Scientist: The target is an AsnC family transcriptional regulator from Halorhabdus, possibly a single domain of it: MDLDDIDRALVAALLEDGRASTQALAAGVGISPTAVERRIEALEDAGVIEGYAASVDYDALGYDVTAVVRVRTGTGPELVIETLGEYPWARSVYEVTGEDDVVLVGRFRDTDDMHENVAKLLTESAVRSVTVDVVLDTVRACEPISVDTSAE

The starting nanobody, numbered sequentially along its chain, is: QVQLQESGGGLVQAGGSLRLSCAASGRTDSIYTMGWFRQAPGKEREFVATVRWPDDSIVYADFVKGRFTLSRDNAKNMVYLQMNSLKPEDTAVYYCGASFVNVFTTNADYIPYWGQGTQVTVSS

Every structure and binding outcome here is computed rather than measured.

Suppose we introduce S30→K/I111→H into the binder. What happens to binding?

Colleague: It is predicted to weaken sharply. Originally, S30 in CDR1 only grazes the target's L122 and V130, and I111 in CDR3 grazes target H115. The variant has no reliable pose, so those faint contacts cannot explain the loss or assign it to either swap. The starting sequence remains the working design.

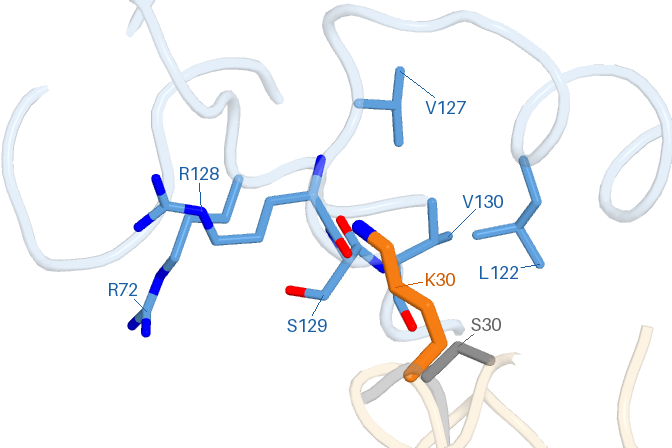
S30→K overlaid on the starting pose near target L122 and V130, with the old side chain gray, the new one orange and target residues blue. These views use one predicted model apiece and draw its polar contacts as dashes; the text counts only contacts that most of the models share.

Scientist: I wonder whether F100→W makes it a weaker binder.

Colleague: It is predicted to be stronger, in fact. In CDR3, F100 rests against target H115, V118, L122 and V132, and pairs backbone to backbone with V132. Tryptophan keeps all that, reaches A119 and hydrogen-bonds to H115, while binder N102 gains packing on target T131. A larger ring with a polar group seems to suit this greasy patch bordered by histidine. This becomes the working design.

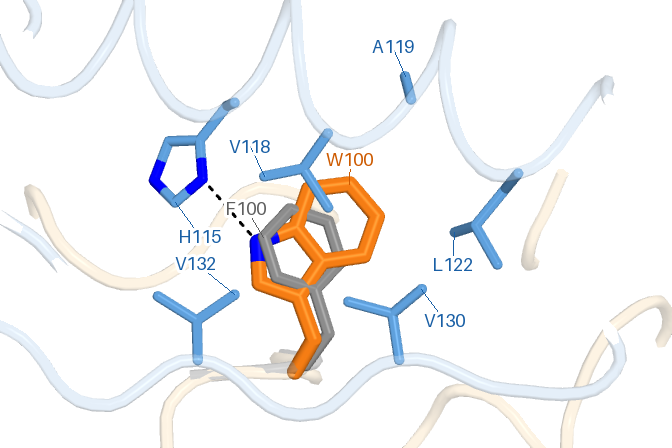
F100→W beside target H115, V118, A119, L122 and V132.

Scientist: Assess whether Y32→N/W100→Y is likely to gain or lose affinity.

Colleague: It is likely to gain. In CDR1, Y32 simply leans on target T131, whereas asparagine also hydrogen-bonds to it. Y100 gives up target A119 but keeps the other contacts, including the H115 bond. Binder N102 loses its T131 packing, and binder D109 a backbone bond to target T111. The new polar contact at 32 may outweigh those losses, though the swaps cannot be separated. Both carry forward.

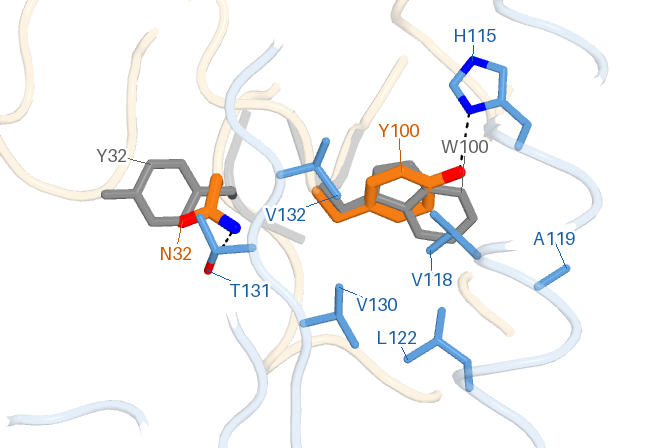
Y32→N/W100→Y with target H115, V118, L122, T131 and V132.

Scientist: What is the expected affinity change for V101→E?

Colleague: A large predicted decrease. V101 in CDR3 sits against the target's V132, and with glutamate no dependable pose emerges. Pressing a charge against a hydrophobic strand residue, near the target's acidic D133, is plausibly costly. We keep valine.

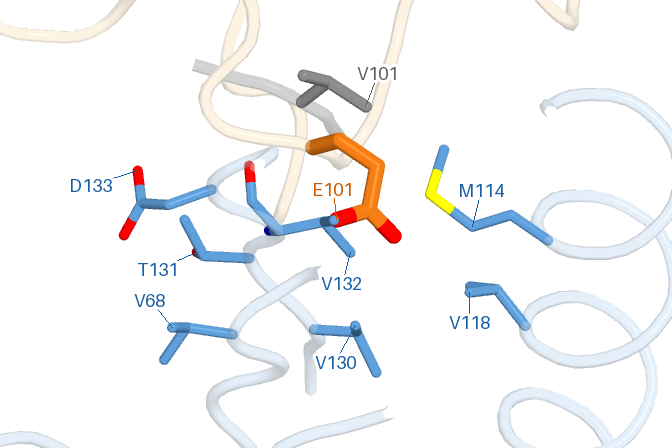
V101→E overlaid on the working design's pose near target M114, V132 and D133.

Scientist: Is V101→T a gain or a loss for binding?

Colleague: A predicted loss, though milder. Threonine has valine's shape and still contacts target V132, and binder F104 picks up target L136. However, binder N102 loses its backbone pairing with V132. Together with the glutamate result, this suggests that 101 needs a nonpolar side chain, so valine stays.

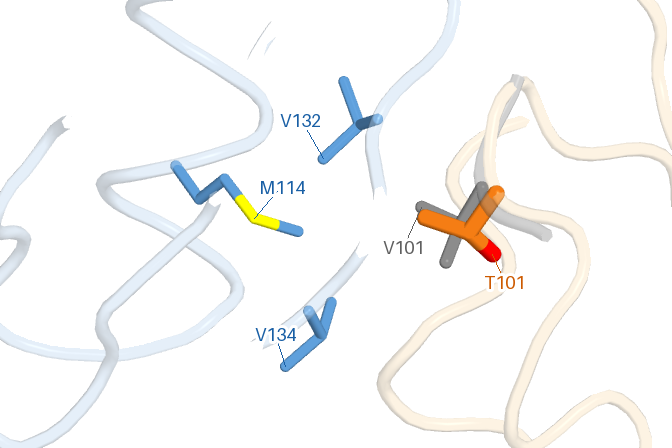
V101→T beside target M114, V132 and V134.

Scientist: Is binding lost with N102→S?

Colleague: No, it is preserved in the prediction. Like asparagine, serine at this CDR3 position pairs with the backbone of target V132 and hydrogen-bonds to D133. Binder N32 loses its packing on target T131, at no evident cost. Either small polar residue seems adequate, and the working design keeps N102.

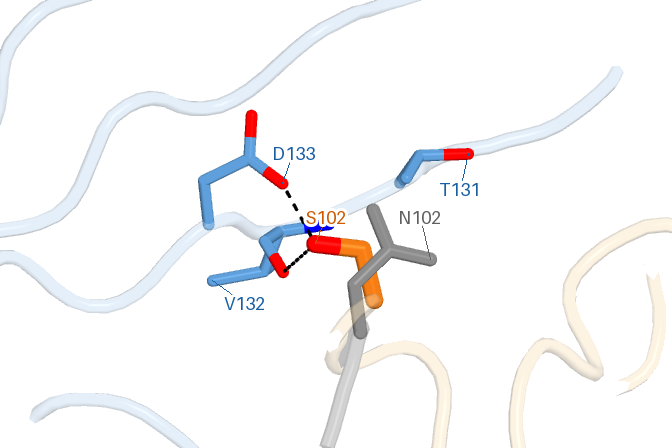
N102→S beside target T131, V132 and D133.

Scientist: Suppose we make P54→S/T105→G/D109→S. What happens then?

Colleague: Binding would likely improve. Positions 54 in CDR2 and 105 in CDR3 have no lasting target contact before or after. At 109, also in CDR3, serine does what aspartate did, resting on target T111 and making a backbone hydrogen bond to H115. The contacts don't explain the gain. Altered loop flexibility or removing a negative charge facing an acidic target might contribute. All three enter the working design.

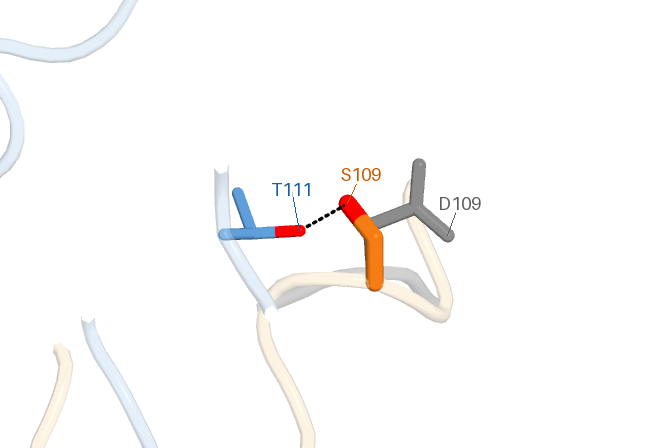
D109→S beside target T111.

Scientist: I wonder whether S30→M weakens binding.

Colleague: Yes, the prediction is a weaker binder. In the working design, S30 hydrogen-bonds to the backbone of target V130. Methionine trades that bond for packing on target L122. The exposed edge of a strand offers polar partners, and a hydrophobic contact apparently doesn't make up for leaving one. Serine stays.

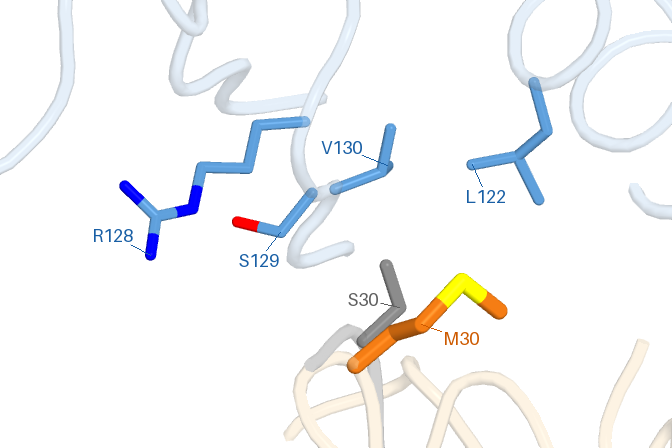
S30→M near target L122, R128, S129 and V130.

Scientist: Assess N32→Y/Y100→F/S109→D for a gain or loss of affinity.

Colleague: It is likely to lose a great deal. These swaps restore the starting residues. Y32 still touches target T131 but lacks asparagine's hydrogen bonds to it and to the V130 backbone. F100 keeps its packing and backbone pairing but cannot bond to target H115. D109 only brushes target T111 and H115. Binder S30 gains packing on target L122, yet the collective loss of polar contacts probably dominates. The working design stands.

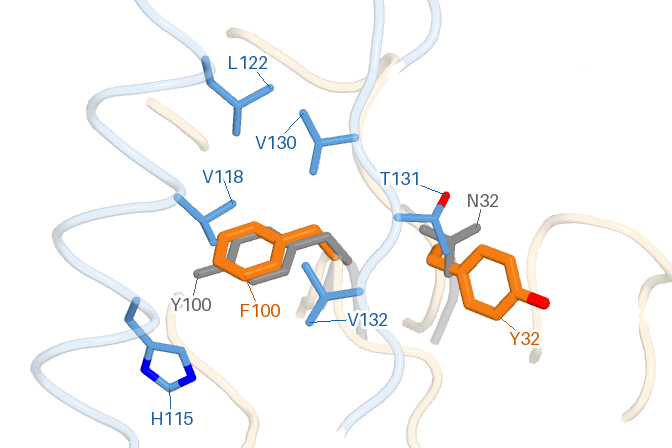
N32→Y/Y100→F with target H115, V118, L122, V130 and T131.

Scientist: What affinity change is expected for R27→D/S30→D/Y100→L?

Colleague: A steep predicted decrease. R27 in CDR1 normally hydrogen-bonds to the backbone of target L122, V127 and R128, while S30 bonds to V130 and Y100 covers the hydrophobic patch. The variant cannot be placed with confidence. Aspartate cannot donate hydrogen bonds to backbone carbonyls, and leucine lacks both ring and hydroxyl, so any of the three could be responsible. None is kept.

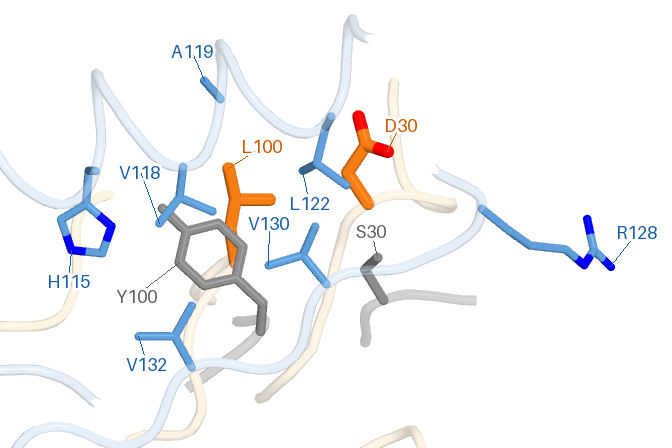
S30→D/Y100→L near target H115, V118, L122, R128 and V130.

Scientist: Would you call Y100→W/Y110→L a gain or a loss?

Colleague: Seemingly a loss, by the prediction. W100 preserves tyrosine's contacts and adds target A119. In CDR3, Y110 lies against target T111 and V134, but leucine hardly reaches them or H115. Binder V101 gains contact with V134, and binder S109 exchanges its T111 packing for a backbone bond. Since tryptophan served well earlier, I suspect the missing ring at 110, though it isn't tested alone. Both tyrosines stay.

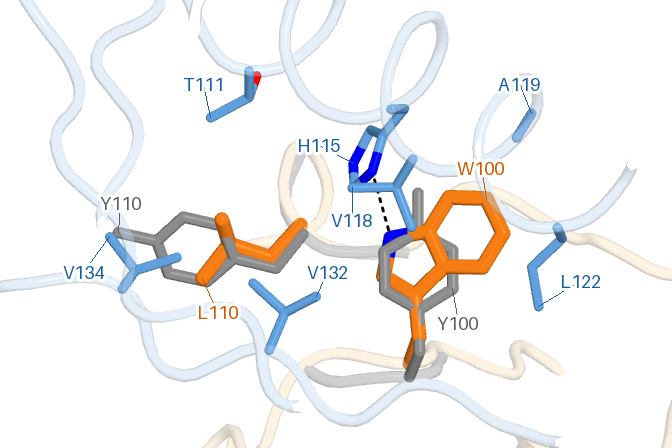
Y100→W/Y110→L with target T111, H115, A119, L122 and V134.

Scientist: Does D29→N cost any binding?

Colleague: No, predicted binding holds about level. D29 in CDR1 skims target R128 and S129. Asparagine bonds to the R128 backbone and settles against S129, but these extra contacts bring no clear benefit, perhaps because they lie at the rim of the interface. We retain D29.

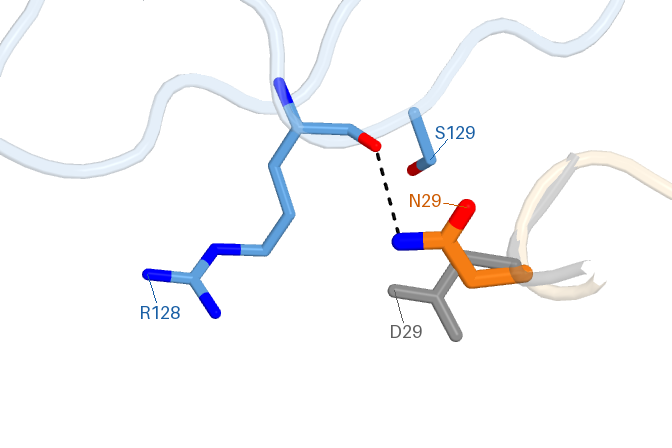
D29→N beside target R128 and S129.

Scientist: Suppose the binder carries D29→E/Y100→K. How does binding respond?

Colleague: It would probably weaken greatly. D29 has only glancing contact with target R128 and S129, whereas Y100 engages H115, V118, L122 and V132. No trustworthy pose remains. A charged lysine on that hydrophobic patch is the likelier culprit, but the glutamate cannot be cleared. Neither carries forward.

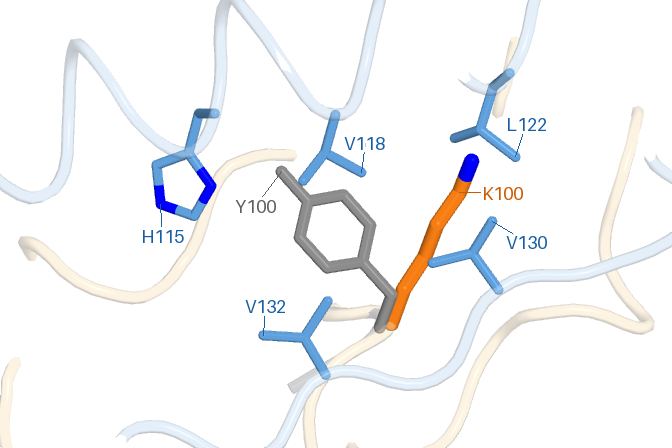
Y100→K overlaid on the working design's pose near target H115, V118, L122 and V132.

Scientist: I wonder whether Y100→A/S109→G gives a weaker binder.

Colleague: Yes, a much weaker one in the prediction. A100 keeps the backbone pairing with target V132 but loses all of tyrosine's packing and its H115 bond. G109 gives up serine's packing on target T111 and makes backbone bonds to T111 and H115. Backbone bonds alone apparently cannot replace the surface those side chains cover. The working design is unchanged.

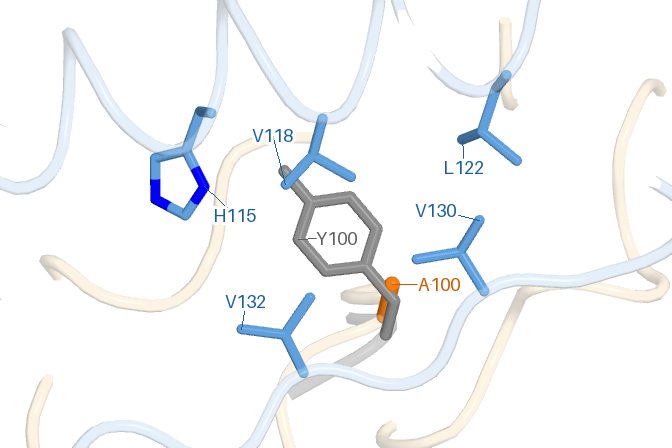
Y100→A beside target H115, V118, L122 and V132.

Scientist: Assess which way R27→F/N102→W moves affinity.

Colleague: It is likely to fall. F27 has no persistent target contact, so arginine's bonds to the backbone of target L122, V127 and R128 vanish. W102 still pairs with target V132 but loses the D133 bond. Binder S109 adds a backbone bond to target T111. Both rings displace useful polar groups, which probably explains the decline, though their shares are unknown. We keep neither.

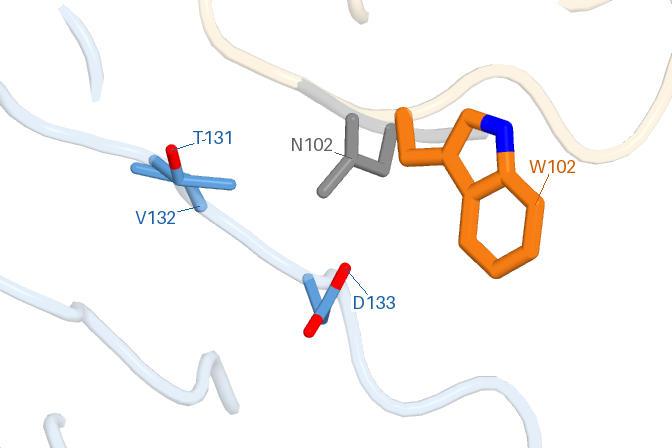
N102→W beside target T131, V132 and D133.

Scientist: What is the expected change in affinity for S30→W/Y100→R/P112→N?

Colleague: A large computed decrease, with no credible pose. The swaps remove S30's bond to target V130, Y100's ring from the hydrophobic patch, and the CDR3 proline that rests on target H115. Bulk at 30 and charge at 100 both look unsuitable, but the proline's part is unresolved. The working design stays.

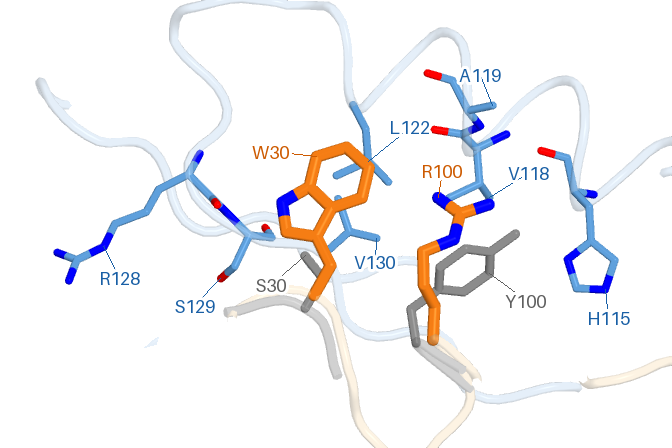
S30→W/Y100→R overlaid on the working design's pose near target H115, V118, L122 and V130.

Scientist: Which design is best overall?

Colleague: The one carrying Y32→N/P54→S/F100→Y/T105→G/D109→S. It is predicted to bind far better than the start, with moderate confidence in the modelled interface: QVQLQESGGGLVQAGGSLRLSCAASGRTDSINTMGWFRQAPGKEREFVATVRWSDDSIVYADFVKGRFTLSRDNAKNMVYLQMNSLKPEDTAVYYCGASYVNVFGTNASYIPYWGQGTQVTVSS

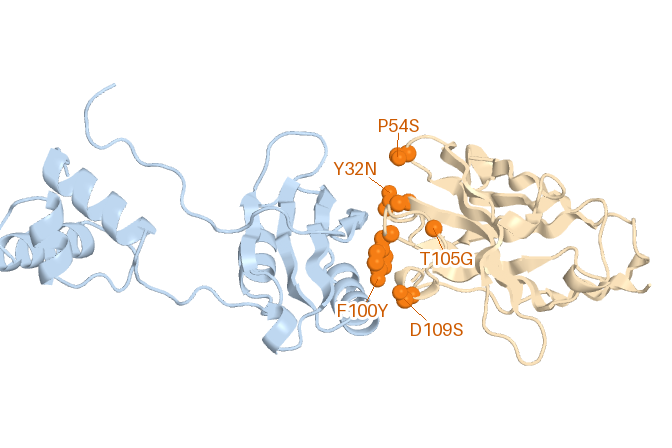
The whole final complex, with the target pale blue, the binder pale orange and side chains that differ from the start as orange spheres.

Scientist: What does this target want from a binder?

Colleague: The predictions favor a CDR3 that pairs with the target's strand at V132 and covers the neighbouring helix. Binder position 100 does best with tyrosine or tryptophan, aromatic rings that cover target V118 and L122 and hydrogen-bond to H115. Beside it, they favor nonpolar valine at 101 and asparagine or serine at 102, facing target D133. Binder S109, Y110 and P112 complete the contact around target T111, H115 and V134, though none is tested alone.

In CDR1, they favor hydrogen-bond donors: R27 for the target backbone at L122, V127 and R128, a small serine at 30 for V130, and asparagine at 32 for V130 and T131.

They disfavor polarity or charge at binder position 101 and methionine at 30. On evidence from combined swaps only, it also seems best to avoid charged or nonaromatic residues at 100, other large or charged residues at 30, leucine at 110, and rings in place of the polar side chains at 27 and 102.